User: Here is the target, a YkgJ family cysteine cluster protein from Sphingomonas rhizophila: MARDGSDLCLNCGLCCRGVLHGHGVVRDDEVGRLRERGLDVFESNGRVSFGLPCPRLGADLACEVYADRPDACARYRCGMLDEYLDGVIDLEQSAARLAEVERLLANVRAVTDSAMTIAGVRQRWRRGLADYLSGDPATAAEEQAAFLHITALCRYLDRYILSPLEQSIMRDLDHSLEPTPDPS

And here is the starting 69-residue minibinder: MSQADKIIKVVEKKADVFEERAPKTFKKLKKKIKKYRKSKKKGSKKAKKDKKEVIHQIIDLIDDARSNQ

A model of the two together, with the target as the first chain:
């Protein structure tokens, strides 16, 4: 029998927890329905979105509104899911990747405020990177350590979890976004 | 060439992806790149500020283009 994505995704929860993305896109014709289902629907950057972490993710990592998910959730296939469906990796190999993500998340949480959300972690990473590239790098040891752990998490996601399209967007950019002295 | 100039060139090479996935955010970026290039050419003190705005907009663009769609 062909593999079913639910074998992996209903025990994963990374997307719904906001580990991969801070939000998902909402079509205009979905807004009322998704609000009625308890999703956090808002407008940002000229498009309608729903917020992550999703309030409808159950404690068992199963989506409480699975049959009625946003179209974006129903269509999204991360790179790990693609590899599983294509037989490149099995469930044991998928679980190993998830365990590594959890280890990297724990490292980040150990050096950040335990109340900090994944959205907050991503914003801190963006600020640090933008400041570094603009010539204003953080000098405090705690901020540098947090930046390093957040970078390790984000790089692992880019390499082993995110979709091929998302990975391709970062290709050729990731080494340009690393801290390197600029020759003058 | 600065790190920022390298990143700008890579982003411009990916224009078709960004036009498809994040057209409004990419439009904002193109305007900021134009402003930065003008202030850099003039040697204006504003060039540092304009460069910072370009870098922030590039990061917003990447996030927008990688949103779950």
């Amino acid at each position: 029998m062909a593999r079913d994505g639910s074998d992996l995704c209903l025990n994963c929860g990374l997307c719904c927890r906001g580990v991969l993305h801070g939000h998902g896109v909402v079509r205009d014709d979905e807004v009322g329905r998704l609000r009625e289902r308890g999703l956090d629907v808002f407008e940002s950057n000229g498009r309608v979105s729903f917020g992550l972490p999703c309030p409808r993710l159950g404690a068992d990592l199963a989506c409480e509104v699975y049959a009625d998910r946003p179209d974006a959730c129903a269509r999204y296939r991360c790179g790990m899911l693609d590899e599983y469906l294509d037989g490149v990796i099995d469930l044991e190999q998928s679980a190993a990747r998830l365990a590594e993500v959890e280890r990297l998340l724990a490292n980040v949480r150990a050096v950040t405020d335990s109340a900090m959300t994944i959205a907050g972690v991503r914003q801190r990473w963006r600020r640090g990177l933008a400041d570094y590239l603009s010539g204003d790098p953080a000098t405090a040891a705690e901020e540098q350590a947090a930046f390093l752990h957040i970078t390790a998490l984000c790089r692992y996601l880019d390499r082993y979890i995110l979709s091929p399209l998302e990975q391709s967007i970062m290709r050729d950019l990731d080494h340009s976004l690393e801290p390197t002295p600029d020759p003058s | 060439m600065s790190q920022a100039d390298k990143i700008i060139k890579v982003v411009e090479k990916k224009a078709d992806v960004f036009e498809e996935r994040a057209p409004k955010t990419f439009k904002k970026l193109k305007k900021k790149i134009k402003k930065y290039r003008k202030s850099k050419k003039k040697g204006s003190k504003k060039a540092k500020k304009d460069k910072k705005e370009v870098i922030h907009q590039i990061i917003d663009l990447i996030d927008d283009a990688r949103s779950n769609q």

Where does it sit?

Advisor: The binder's first and third helices lie against two helical stretches of the target, around R126 to L133 and L165 to L177. Its tail loop reaches target H21, V25 and Y76. All the structures and binding outcomes here are computed, not measured.

User: The first design is V17L/Q69G. V17, in the first helix, touches target I169, while terminal Q69 touches target V25 and hydrogen-bonds through its backbone to R75. How should it compare with the start?

Advisor: Binding is likely impaired. No reliable pose emerges, so contacts cannot explain the loss or assign it to either mutation.

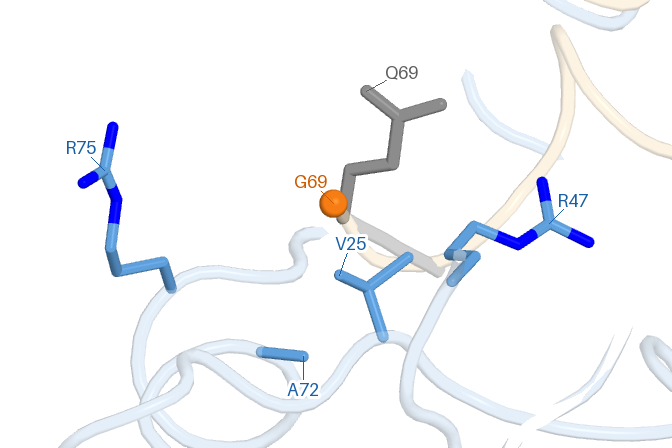
Q69G near target V25, R47 and R75, with the old side chain gray, the new one orange and target residues blue. Each close-up shows one of several predicted models, with close polar atoms joined by dashes; a bond that most other predictions lack is treated as absent in the text.

User: I59, in the third helix, rests against target R126 and L129. Does I59F hurt binding?

Advisor: Yes, the predicted loss is large, and the binder has no dependable placement. The rigid ring may be too bulky to fit against this target helix.

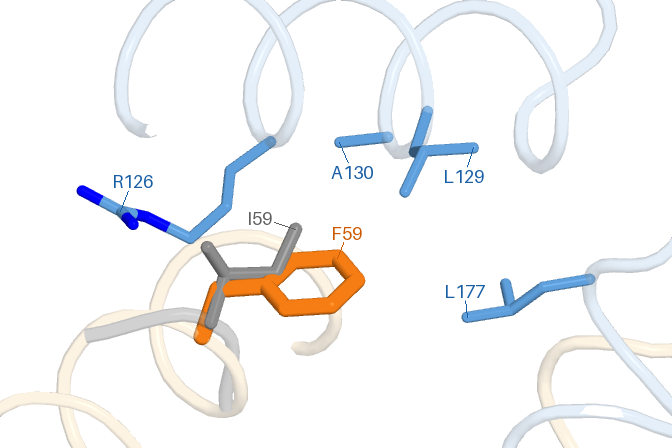
I59F beside target R126, L129 and A130.

User: In the tail, N68 touches target H21, A72 and Y76 and pairs its backbone with V25. Does N68L undermine that?

Advisor: No, it builds on it, and predicted binding improves. Leucine keeps those contacts and adds target C73 and a backbone hydrogen bond with H23. A nonpolar side chain probably suits this pocket better than an amide, helping to seat the tail. This becomes the best design so far.

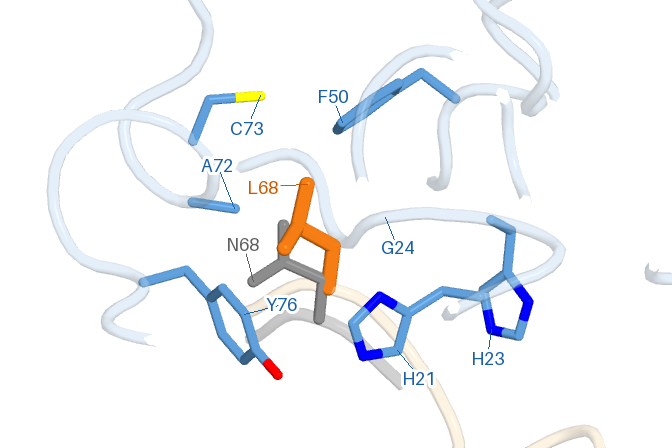
N68L among target H21, H23, A72, C73 and Y76.

User: Tail residue R66 now touches target M170 and bonds to the backbone of L20, close to the positive R122 and R126. Would R66E be worth keeping?

Advisor: Not especially; predicted binding barely changes, so R66 stays. Glutamate forms salt bridges with both target arginines and still touches M170, but loses the L20 bond. The gain and loss may cancel.

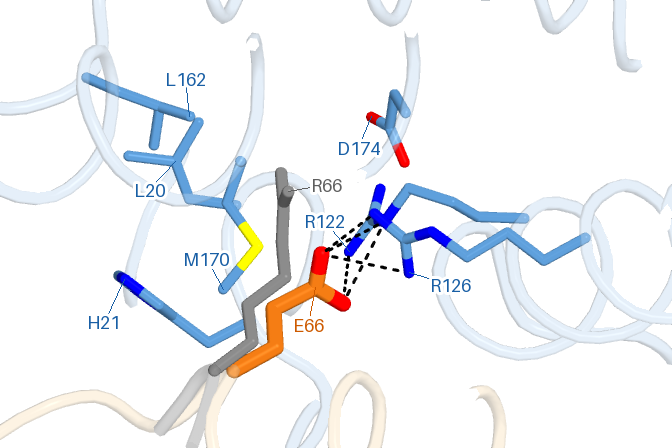
R66E near target L20, R122, R126 and M170.

User: V17 touches target I169, and I62, in the third helix, meets target M170 and L173. Does V17L/I62K leave binding intact?

Advisor: No, the prediction is weaker. L17 still touches target I169, while K62 keeps the old contacts and bonds to I169's backbone. A charge among nonpolar residues could be costly, but V17L appears in both weaker double mutants and may contribute.

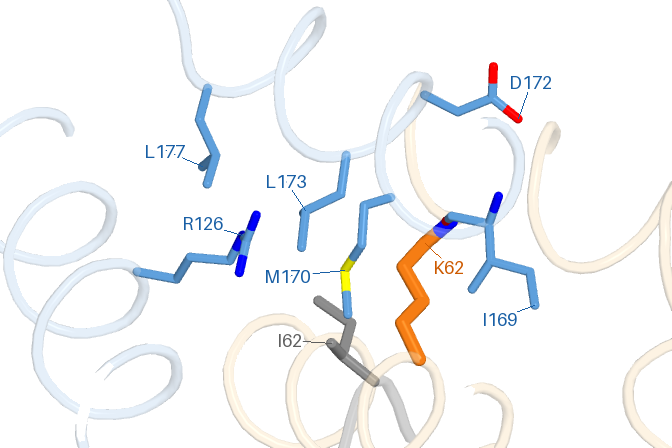
I62K beside target I169, M170 and L173.

User: R21, in the binder's first helix, forms a salt bridge with target E166 and a backbone bond to R47. L68 sits in the pocket by target Y76. What is expected of R21A/L68Q?

Advisor: Binding is likely far poorer than in the best design so far, and no trustworthy pose is found. Removing the salt bridge or putting an amide back in the pocket could each be responsible.

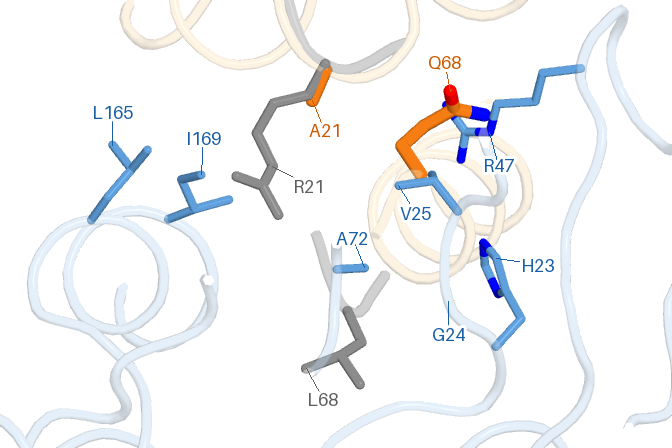
R21A/L68Q laid onto the earlier design's pose, near target H23, V25, R47 and L165.

User: I62 touches target M170 and L173, and R66 touches target R122 and M170. Does I62V/R66Q hurt binding?

Advisor: Yes, it is predicted to. The shorter V62 loses target L173, while Q66 keeps M170 and hydrogen-bonds to R126. Reduced nonpolar packing is a plausible cause, though neither mutation is tested alone.

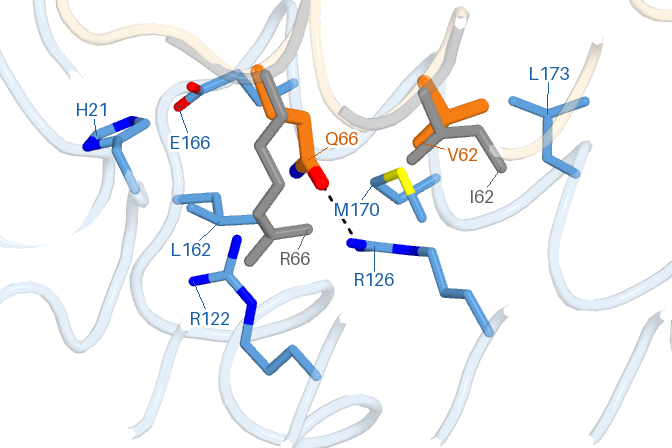
I62V/R66Q near target R126, M170 and L173.

User: V10, in the first helix, lies against target D172 and L173, and L68 holds the tail in its pocket. Does V10K/L68N undermine the best design so far?

Advisor: Yes, severely, in the prediction. K10 bonds to target S176 and the backbone of D172 but leaves L173, and N68 only grazes V25. Reversing the helpful N68L probably explains some of the loss, and lysine may add to it.

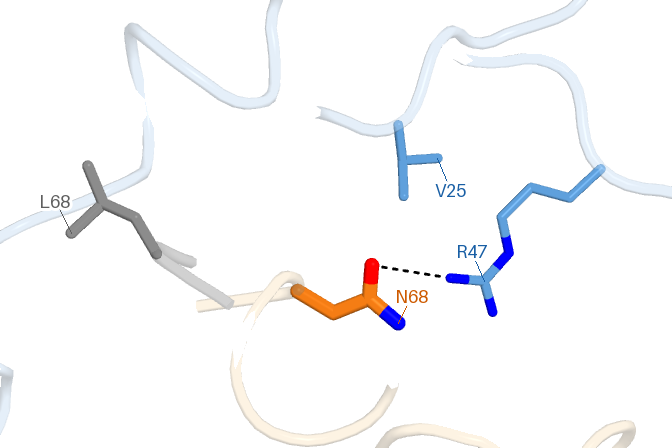
L68N near target V25 and R47, with the old binder laid onto the new pose.

User: In the first helix, Q3 touches target L133 and bonds to the backbone of E178, while K14 touches target I169 and forms a salt bridge with D172. Would Q3R/K14Y be worth keeping?

Advisor: Yes, predicted binding improves greatly, making this the best design so far. R3 keeps target L133 but loses the E178 bond. Y14 lies against target I169 and D172 and hydrogen-bonds to D172 and the backbone of S168, while binder K13 takes over the salt bridge. Tyrosine's broad ring and hydroxyl seem suited to this mixed surface, but the credit belongs to the pair.

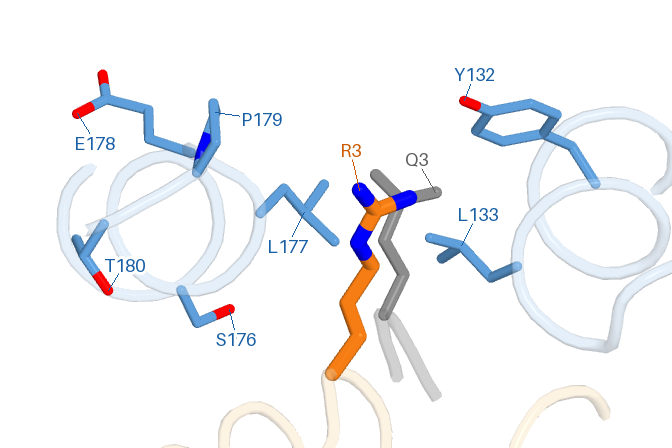
Q3R near target L133, L177 and E178.

User: D63, in the third helix, forms a salt bridge with target R126. Does D63W leave binding intact?

Advisor: Yes, predicted binding is essentially untouched, and D63 stays. Tryptophan lies against target W125 and R126, so packing may make up for the lost charge pair.

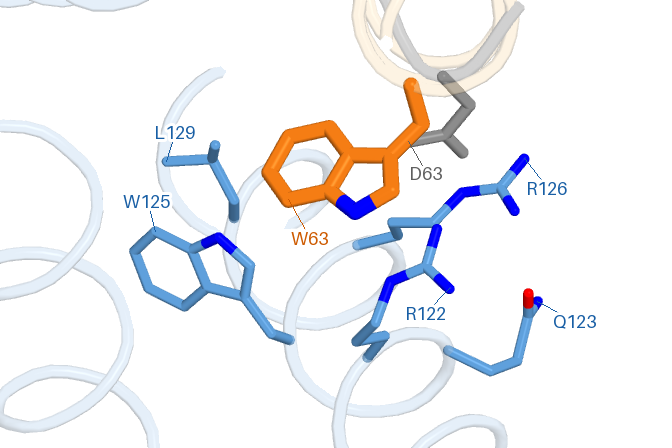
D63W beside target W125 and R126.

User: V10 touches target D172 and L173. R66 now touches target L162 and forms a salt bridge with D158. How should V10D/R66Y fare?

Advisor: It is likely much weaker than the best design so far. D10 loses target L173 and puts a negative charge beside D172. Y66 spreads across target L162, E166, I169 and M170, bonding to E166's backbone. Those contacts look favorable, so aspartate is the stronger suspect, though that is an inference.

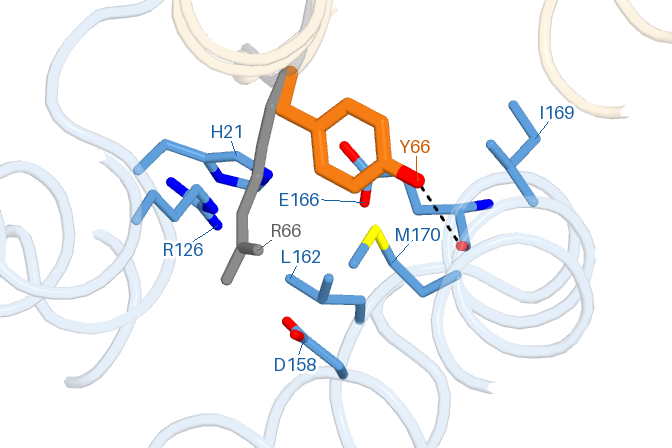
R66Y among target L162, E166, I169 and M170.

User: D64, at the end of the third helix, has a salt bridge with target R47, a hydrogen bond to N45, and backbone bonds to H23 and R47. Does D64A hurt binding?

Advisor: No, predicted binding is essentially unchanged, and D64 stays. Alanine makes no lasting contact with the target, so those polar bonds apparently add little overall, perhaps because water can satisfy the same groups.

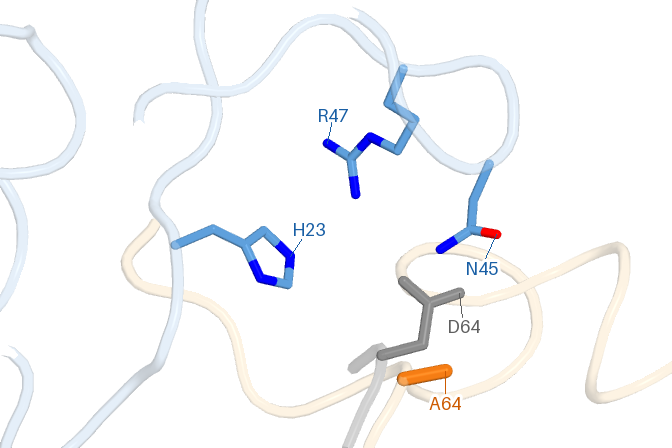
D64A near target H23, N45 and R47.

User: D64 has that same polar network, and tail residue S67 touches target H23. Does D64F/S67N undermine binding?

Advisor: Yes, predicted binding falls. F64 lies against target N45 and R47, N67 still touches H23, and binder V10 and R66 lose contacts. Since alanine is tolerated at 64, added bulk at either position seems a likelier cause than the missing charge.

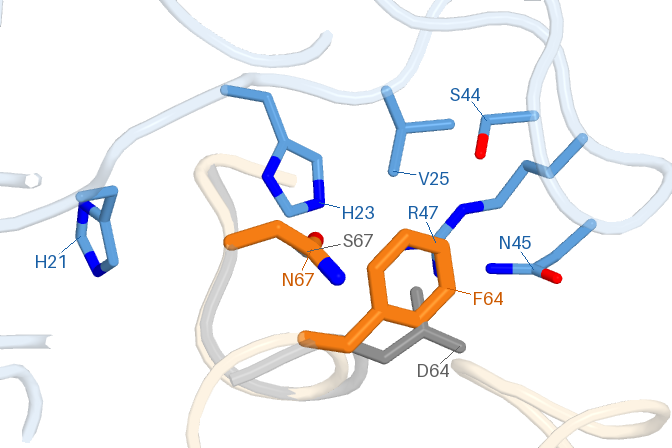
D64F/S67N near target H23, N45 and R47.

User: Terminal Q69 rests on target V25. Would Q69V be worth keeping?

Advisor: Not especially; the prediction hardly moves, so Q69 stays. Valine touches the same residue, suggesting the amide is not needed.

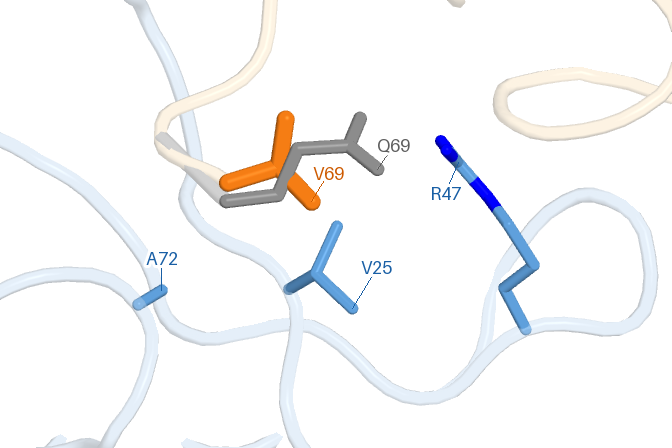
Q69V beside target V25, R47 and A72.

User: I59 now touches only target R126. Does I59Q leave binding intact?

Advisor: Yes, predicted binding is about the same, and I59 stays. Glutamine touches target R126 and A130. Together with the earlier phenylalanine result, this suggests size and flexibility matter more here than polarity.

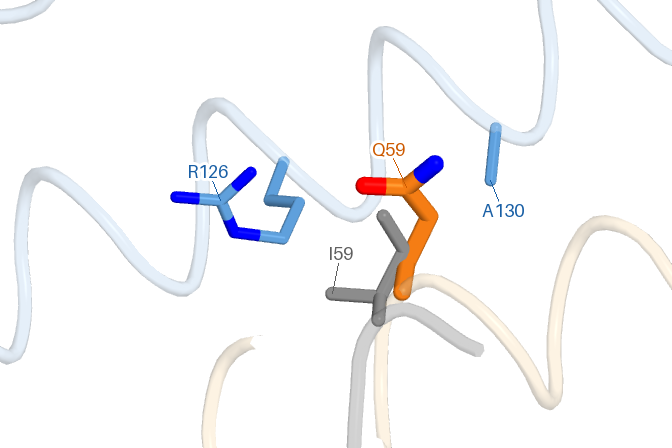
I59Q beside target R126 and A130.

User: Y14 lies on target I169 and hydrogen-bonds to S168 and D172. What is expected of Y14A?

Advisor: Binding is likely impaired relative to the best design so far. Alanine keeps only target I169. This supports a real contribution from tyrosine, without separating its ring from its hydroxyl or showing what R3 adds.

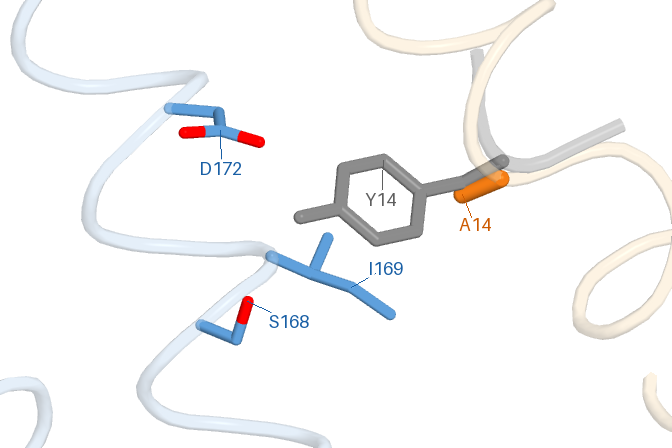
Y14A near target S168, I169 and D172.

User: V10 sits against target D172 and L173. Does V10R alone hurt binding?

Advisor: Yes, the computed loss is large. Arginine bonds to target S176 and the backbone of D172 but gives up the packing on D172 and L173. Lysine and aspartate also lose L173, so this position probably needs compact nonpolar contact, which hydrogen bonds do not replace.

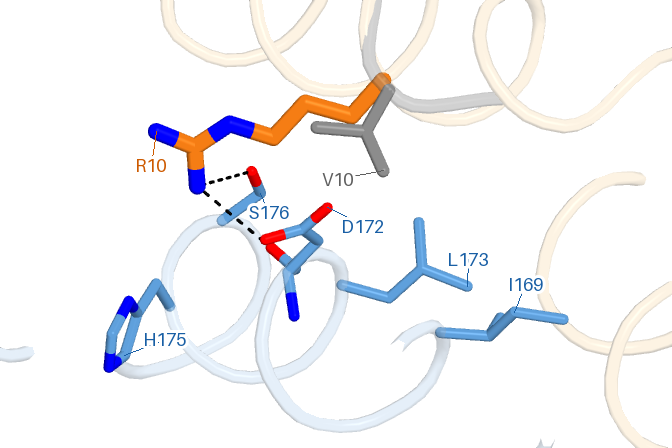
V10R near target D172, L173 and S176.

User: R66 touches target L162 and bonds to D158 and the backbone of L20, still close to R122 and R126. Does R66F undermine that arrangement?

Advisor: No, it is predicted to improve on it, and F66 is kept. The ring covers target L162, E166, I169 and M170, and its backbone bonds to H21. Filling this largely nonpolar patch probably matters more than relieving repulsion, since glutamate gives no gain. Tyrosine's similar packing may have been masked by V10D.

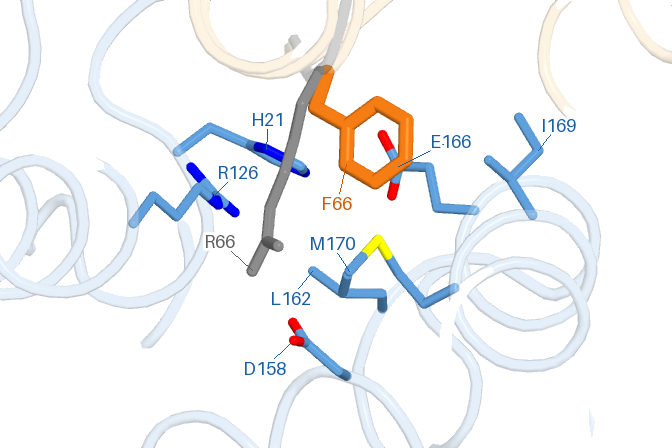
R66F among target H21, L162, E166, I169 and M170.

User: Which design is best overall?

Advisor: The one carrying Q3R/K14Y/R66F/N68L, which has a confidently modelled interface and is predicted to bind far better than the start: MSRADKIIKVVEKYADVFEERAPKTFKKLKKKIKKYRKSKKKGSKKAKKDKKEVIHQIIDLIDDAFSLQ

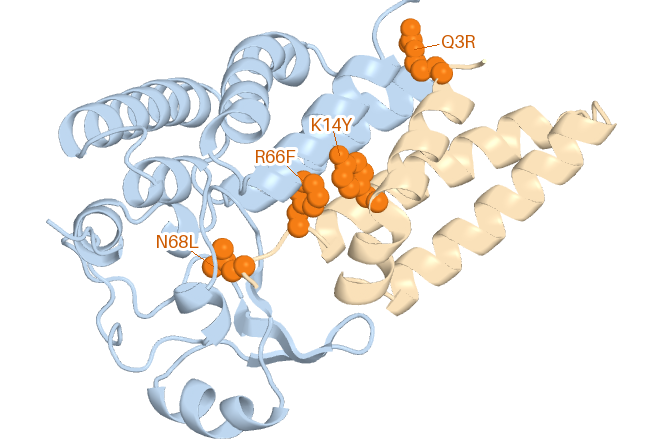
The final complex, with the target pale blue, the binder pale orange and side chains that differ from the start as orange spheres.

User: What does this target want from a binder?

Advisor: The predictions favor well-fitted packing at four binder positions. These are a compact nonpolar valine at 10 against target L173, tyrosine at 14 over target I169 and D172, phenylalanine at 66 on the target patch from L162 to M170, and leucine at 68 in the pocket by target H21 and Y76. Keeping binder V17, R21 and I62 is prudent, although the evidence comes only from paired mutations.

Binder positions 63, 64 and 69 each tolerate a substitution, and the salt bridges at 63 and 64 appear dispensable. The predictions argue against charge at 10, alanine at 14, a bulky ring at 59, an amide at 68, and combining phenylalanine at 64 with asparagine at 67.